# Side-chain substitutions in a minibinder against YunG

A tyrosine on a helix of YunG, from Bacillus cereus, marked this binding site, with charged side chains and a loop nearby. A script made substitutions in a 72-residue helical minibinder, each time working from the best design so far, called the baseline. All structures and effects on binding were computed, and none was tested by experiment.

Target sequence: MNLIKRKRIYEALIKSWSIETSSKWTLENPAKGQCGVTALVVQDICGGKINKTKFGEEWHFYNLIDGKVFDFTETQFNEEVNYMGVKSNREEALADTNKTQYSILKEKIMKEFKLSFDS

Starting binder: DALAALDDDELMKLTARIYRLVRRLVGRLFKRLGITPAQRESGSSKSLRELSFRIAWRAAEYVRRQRRRAAQ

## Round 1: Met12→Arg/Lys46→Arg

Binder Met12, in helix 1, lay against target Leu3, Arg6, Lys7 and Tyr10. Binder Lys46, in helix 3, touched target Lys15 and formed a salt bridge with Glu112. Swapping in both arginines gave a far weaker predicted binder. No reliable pose emerged, but a positive charge beside target Arg6 and Lys7 may have been repelled.

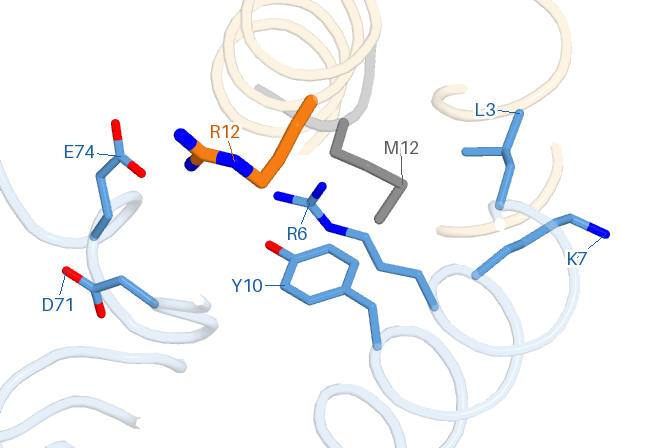
Met12→Arg overlaid on the earlier pose near target Leu3, Arg6, Lys7 and Tyr10, with the old side chain gray, the new one orange and target residues blue. Dashes in these pictures mark polar contacts in a single prediction; the text follows the consensus of the predictions, so the two can differ.

## Round 2: Leu11→Lys/Arg23→Val

In binder helix 1, Leu11 touched target Leu3 and Arg23 touched target Leu27. The variant's predicted affinity stayed about level with the baseline, which was retained. Lys11 still reached target Leu3, and Val23 met target Leu27 and Glu28, so preserved packing may explain the tolerance.

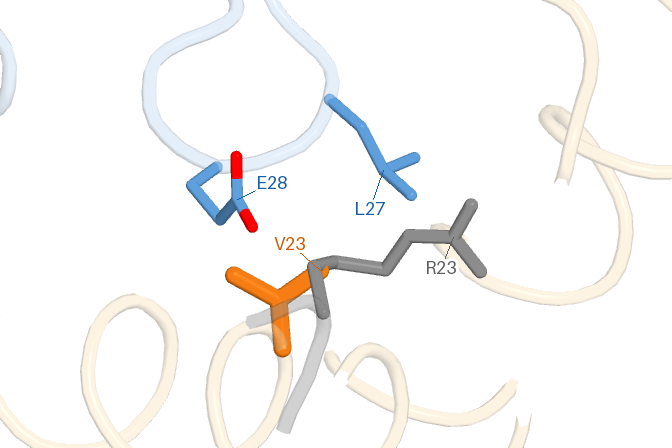
Arg23→Val beside target Leu27 and Glu28.

## Round 3: Asp9→Glu/Glu41→Arg

Binder Asp9, in helix 1, formed a salt bridge with target Arg6, while Glu41 in helix 2 grazed target Trp25. Modelled binding came out weaker than the baseline's. Glutamate preserved the charge at position 9, and without a dependable pose the cause stayed unclear.

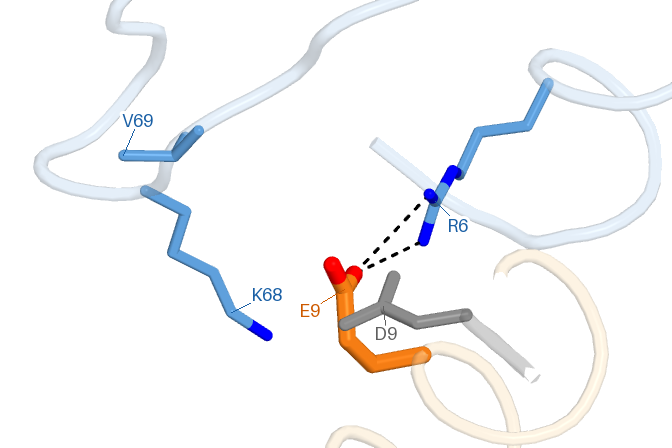
Asp9→Glu near target Arg6, Lys68 and Val69.

## Round 4: Asp9→Trp/Arg23→Lys/Arg24→Ile

Binder Asp9 paired with target Arg6, while Arg23 and Arg24 rested on target Leu27 and Glu28, respectively. This variant was predicted to bind far less tightly. It could not be placed reliably, though trading a salt bridge for a bulky ring plausibly contributed.

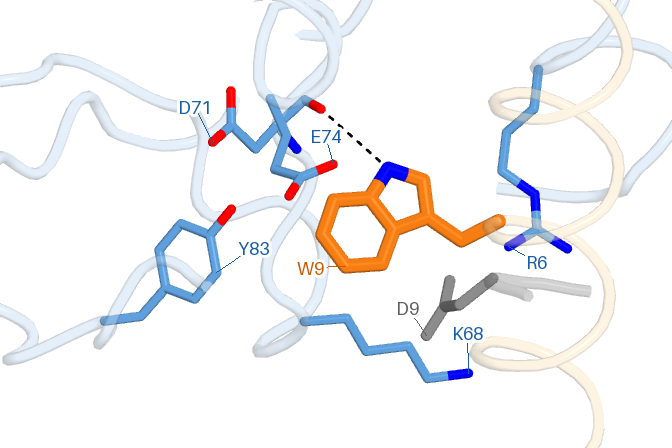
Asp9→Trp near target Arg6, Lys68 and Glu74.

## Round 5: Tyr19→Phe/Lys46→Gly

Binder Tyr19, in helix 1, sat against target Ile14 and Pro30, and Lys46 engaged target Lys15 and Glu112. With both swapped, the binder ended up weaker in the prediction. Phe19 kept the ring's contacts, whereas Gly46 held none, making the missing side chain the likelier cause.

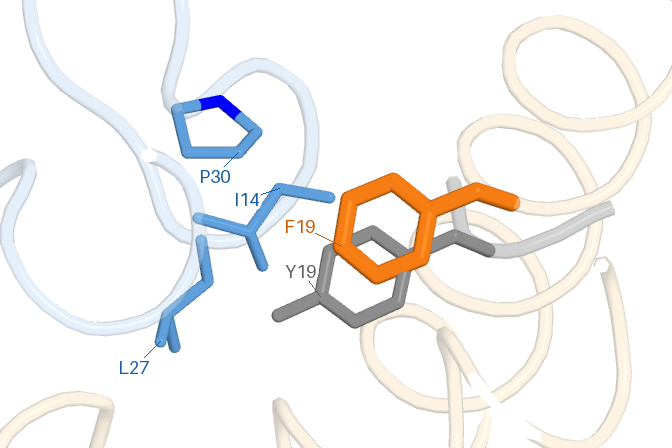
Tyr19→Phe among target Ile14, Leu27 and Pro30.

## Round 6: Asp8→Ala/Leu11→Tyr

Binder Asp8 and Leu11, early in helix 1, both touched target Leu3. Computed affinity sank far below the baseline. There was no trustworthy pose to explain it, although tyrosine might have crowded that spot, or an acid near target Arg6 might have been missed.

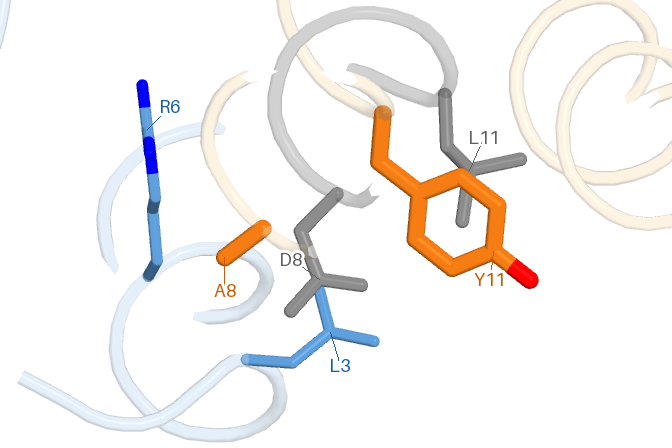
Asp8→Ala/Leu11→Tyr beside target Leu3 and Arg6.

## Round 7: Met12→Tyr/Lys13→Leu

Binder Met12 filled the patch by target Tyr10, and its neighbour Lys13 formed a salt bridge with target Glu74. Binding was predicted to be much weaker than the baseline's. No pose was convincing. Losing the charge pair or burying a hydroxyl could each have been costly.

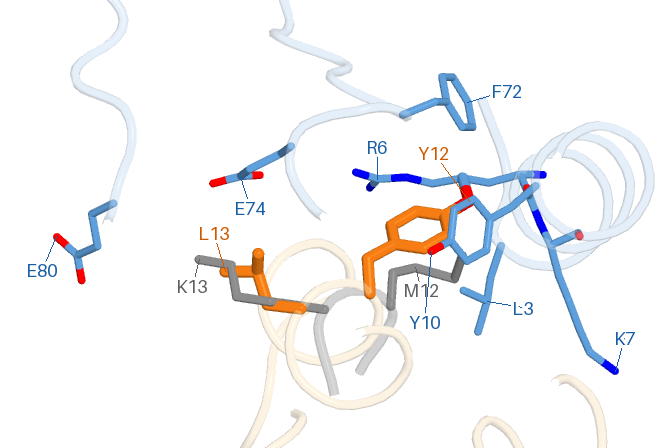
Met12→Tyr/Lys13→Leu near target Arg6, Tyr10 and Glu74.

## Round 8: Met12→Phe/Lys13→Arg

The same binder pair changed, Met12 by target Tyr10 and Lys13 opposite target Glu74. This variant bound more tightly in the model and became the baseline. Phe12 lay against target Arg6, Lys7 and Tyr10, and Arg13 against target Glu74. A nonpolar ring with a retained positive charge next door apparently suited the site, though neither substitution was tested alone.

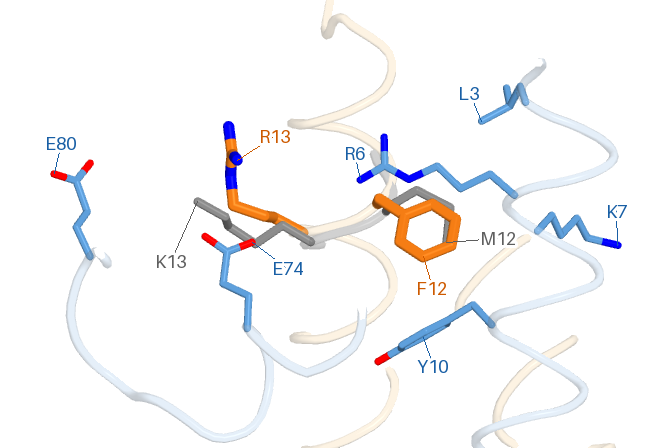
Met12→Phe/Lys13→Arg near target Arg6, Lys7, Tyr10 and Glu74.

## Round 9: Lys46→Pro/Arg54→Glu

In binder helix 3, Lys46 engaged target Lys15 and Glu112, while Arg54 skimmed target Glu11. Swapping them left a weaker predicted binder. Pro46 lost the salt bridge and hardly reached target Lys15. Glu54 paired with target Lys7 but sat near the like-charged Glu11, so repulsion and lost packing may have outweighed the new pair.

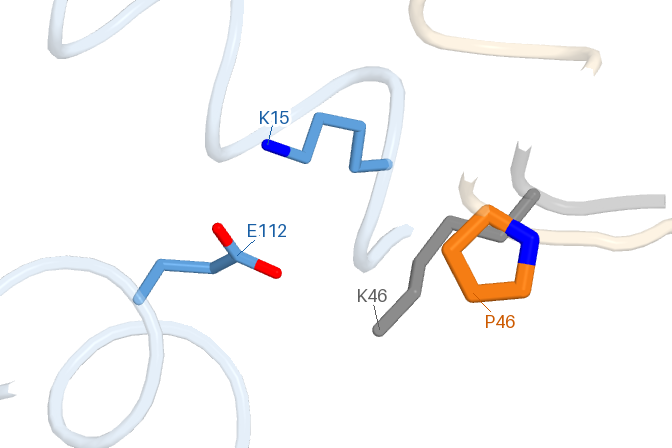
Lys46→Pro beside target Lys15 and Glu112.

## Round 10: Arg23→Met/Ala38→Arg/Glu41→Gln

Binder Arg23 lay on target Leu27 and Glu28. In helix 2, Ala38 had no lasting contact and Glu41 brushed target Leu27. Predicted affinity rose above the baseline, and all three substitutions were carried forward.

Met23 rested on target Leu27 and Gln41 on target Trp25, while Arg38 stayed unengaged. Binder Phe30 and Arg49 also gained contacts with this loop, suggesting that fuller coverage of its hydrophobic side chains helped.

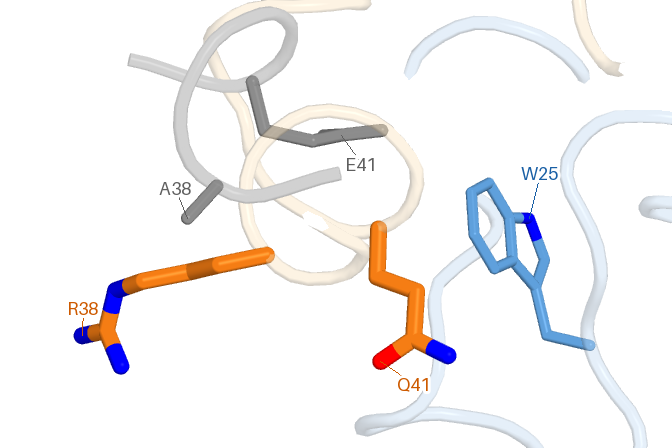
Glu41→Gln/Ala38→Arg with target Trp25, the old binder overlaid on the new pose.

## Round 11: Met23→Gln/Ser45→Phe

Binder Met23 leaned on target Leu27, which Ser45 in helix 3 only grazed. Modelled binding was far weaker than the baseline's. Gln23 touched target Leu27 and Glu28, and Phe45 found no stable partner. Binder Arg49 lost its contact with target Trp25 and its hydrogen bond to the Lys15 backbone, so the damage may have been indirect.

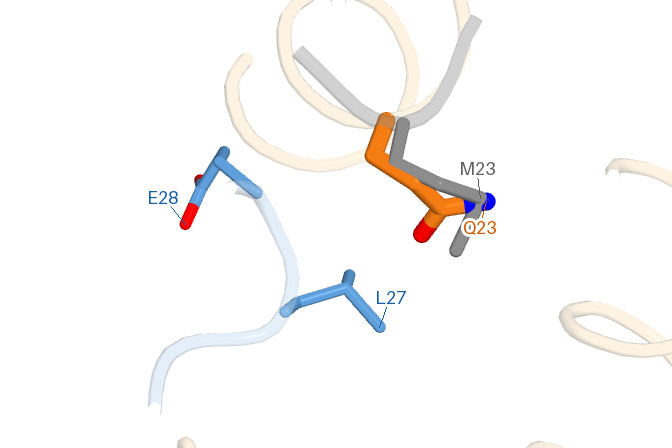
Met23→Gln beside target Leu27 and Glu28.

## Round 12: Met23→Leu/Ser45→Lys

Binder Met23 and Ser45 again started on and just beside target Leu27. This variant was expected to bind far less tightly than the baseline. Leu23 moved onto target Pro30, which binder Tyr19 no longer touched, and Lys45 made no lasting contact. Binder Arg49 lost its hydrogen bonds to the target backbone, a plausible cost that either substitution could have caused.

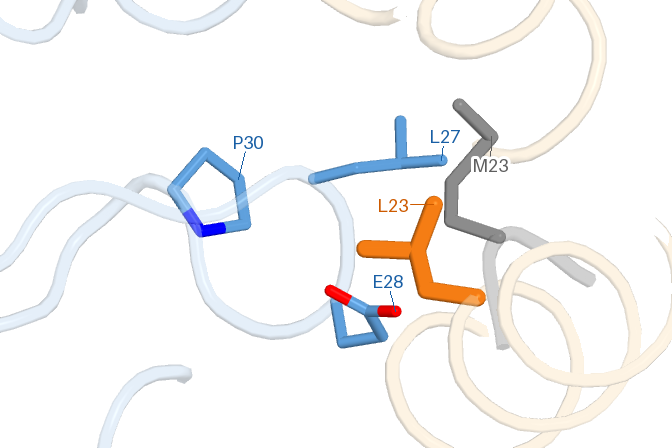
Met23→Leu near target Leu27, Glu28 and Pro30.

## Round 13: Gly27→Glu/Arg40→Gln

Binder Gly27, in helix 1, scarcely reached target Leu27, and Arg40 in helix 2 by now had no stable contact. Swapping both gave a stronger predicted binder, the new baseline.

Glu27 lay against target Leu27 and Gln40 against target Trp25. Binder Arg20 gained a salt bridge and a backbone hydrogen bond with target Glu28. Together these probably outweighed placing the new glutamate near that same acid.

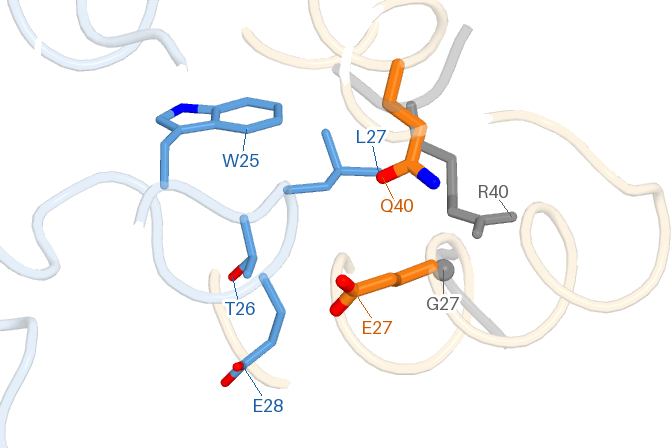
Gly27→Glu/Arg40→Gln along target Trp25, Thr26, Leu27 and Glu28.

## Round 14: Glu27→Gly/Ser47→Glu

Binder Glu27 covered target Leu27, while Ser47 in helix 3 had no regular partner. Computed affinity fell far below the baseline. Gly27 gave up most of that packing, Glu47 stayed unengaged, and binder Arg20 lost its salt bridge to target Glu28. This suggested that a side chain at binder position 27 mattered, although Glu47 may have shared the blame.

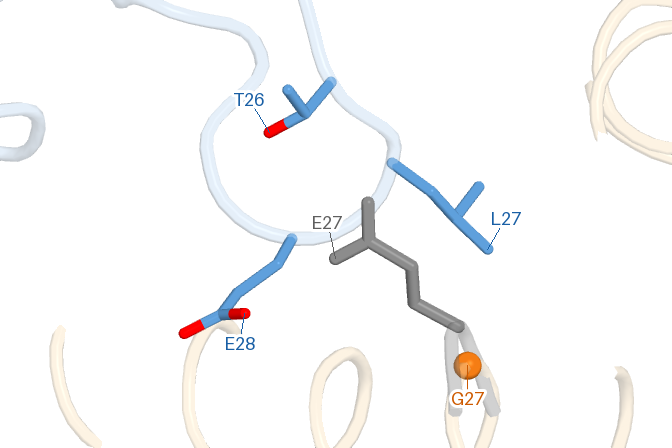
Glu27→Gly beside target Thr26, Leu27 and Glu28.

## Round 15: Arg49→Met/Arg54→Asn

In binder helix 3, Arg49 hydrogen-bonded to the backbone of target Ile14 and Lys15 and touched Leu27, while Arg54 paired with target Glu11. Predicted binding was weaker than the baseline's. Met49 nestled among target Ile14, Trp25, Leu27 and Pro30, and Asn54 hydrogen-bonded to target Glu11. The added packing apparently could not replace the backbone bonds and salt bridge.

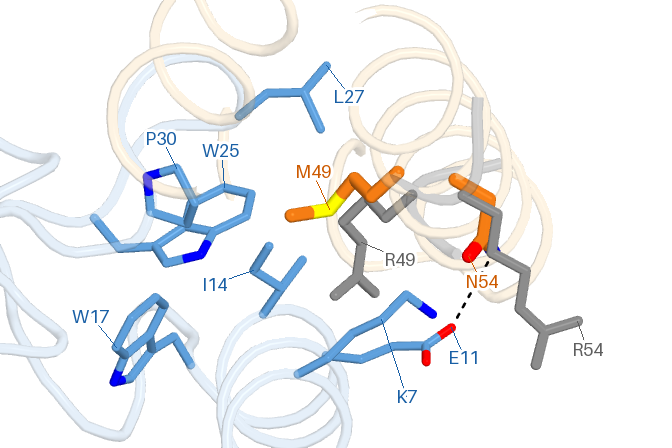
Arg49→Met/Arg54→Asn among target Glu11, Ile14, Trp25, Leu27 and Pro30.

## Round 16: Asp8→Glu/Asp9→Gln/Phe53→Tyr

Binder Asp8 touched target Leu3, Asp9 paired with target Arg6, and Phe53 in helix 3 lay across target Lys7, Tyr10, Glu11 and Ile14. The variant bound less tightly in the model. Glu8 took over the salt bridge, Gln9 hydrogen-bonded to target Arg6 and Glu74, and Tyr53 lost target Lys7. The hydroxyl may have fitted poorly, but its effect was not isolated.

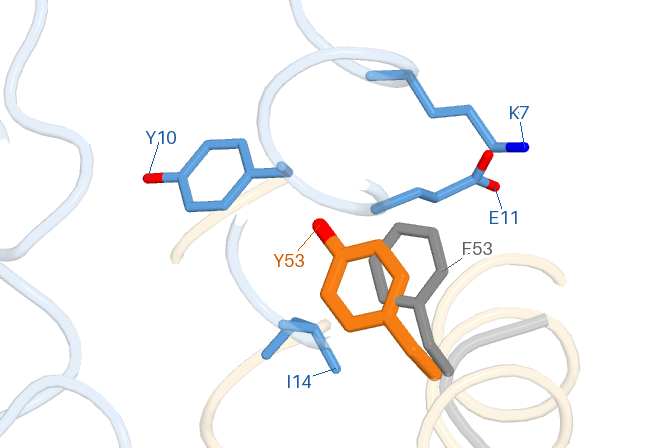
Phe53→Tyr against target Lys7, Tyr10, Glu11 and Ile14.

## Round 17: Tyr19→Phe/Ser44→Val

Binder Tyr19 rested on target Ile14 and Pro30, while Ser44 in helix 3 had no consistent contact. With both swapped, predicted binding roughly matched the baseline, which stayed. Phe19 kept the same partners and Val44 found none. The hydroxyl therefore seemed dispensable, pointing to Lys46→Gly as the liability in round 5.

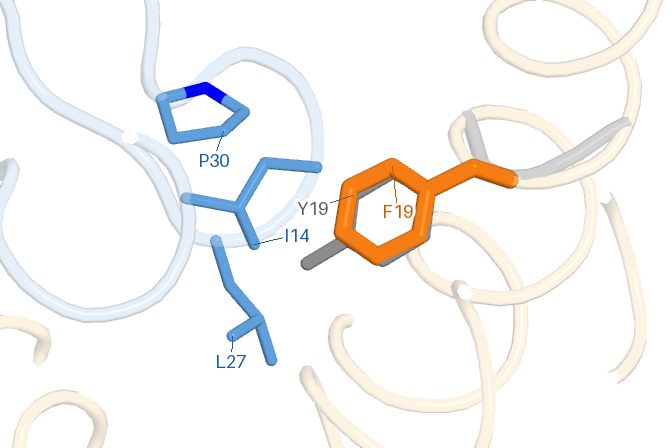
Tyr19→Phe near target Ile14, Leu27 and Pro30.

## Round 18: Gln40→Met/Lys46→Ile

Binder Gln40 touched target Trp25, and Lys46 engaged target Lys15 and Glu112. Computed affinity stayed about level, and the baseline was kept. Met40 shifted to target Leu27, while Ile46 held target Lys15 without the salt bridge. Since glycine and proline had surrendered that packing, it may have mattered more than the charge.

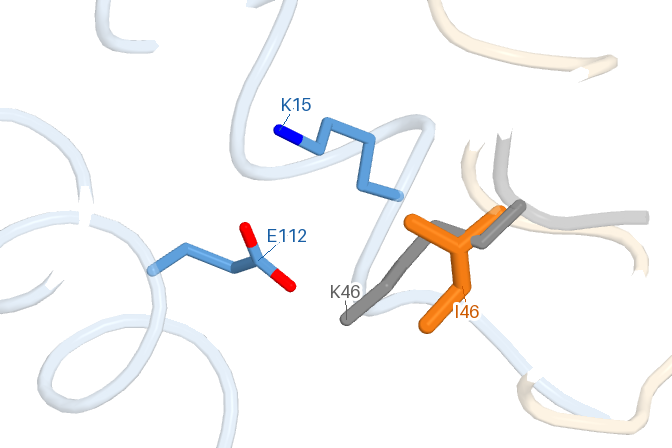
Lys46→Ile beside target Lys15 and Glu112.

## The resulting design and what the predictions favor

The best design came from round 13 and was predicted to bind far better than the start. It carried Met12→Phe/Lys13→Arg/Arg23→Met/Gly27→Glu/Ala38→Arg/Arg40→Gln/Glu41→Gln.

Final binder: DALAALDDDELFRLTARIYRLVMRLVERLFKRLGITPRQQQSGSSKSLRELSFRIAWRAAEYVRRQRRRAAQ

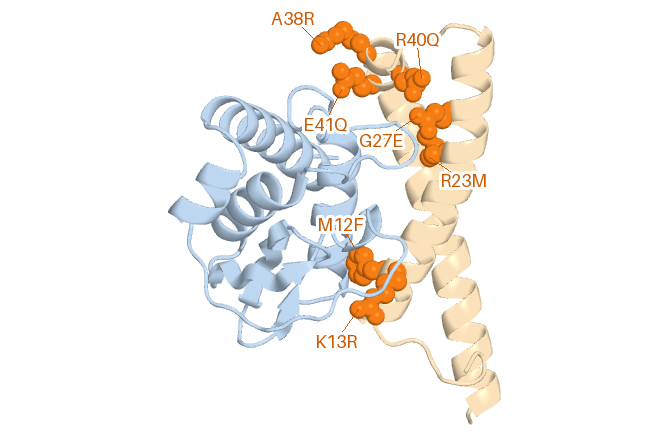
The whole final complex, with the target pale blue, the binder pale orange and side chains that differ from the start as orange spheres.

Around target Tyr10, the predictions favored phenylalanines at binder positions 12 and 53, with another aromatic ring at 19 over target Ile14 and Pro30. Complementary charges bordered this patch: binder Asp9 faced target Arg6, Arg13 faced target Glu74, and Arg54 faced target Glu11.

At the loop, they favored covering target Leu27 with binder Met23, Glu27 and Phe30, and target Trp25 with glutamines at 40 and 41. Binder Arg20 and Arg49 supplied hydrogen bonds to the target backbone, and position 46 seemed to need enough side chain to reach target Lys15.

The predictions disfavored variants with arginine or tyrosine at binder position 12, replacements for Asp8, Asp9 or Arg49, large residues at 45, or glycine or proline at 46. Because substitutions always came in groups, each of these single-position preferences remained an inference.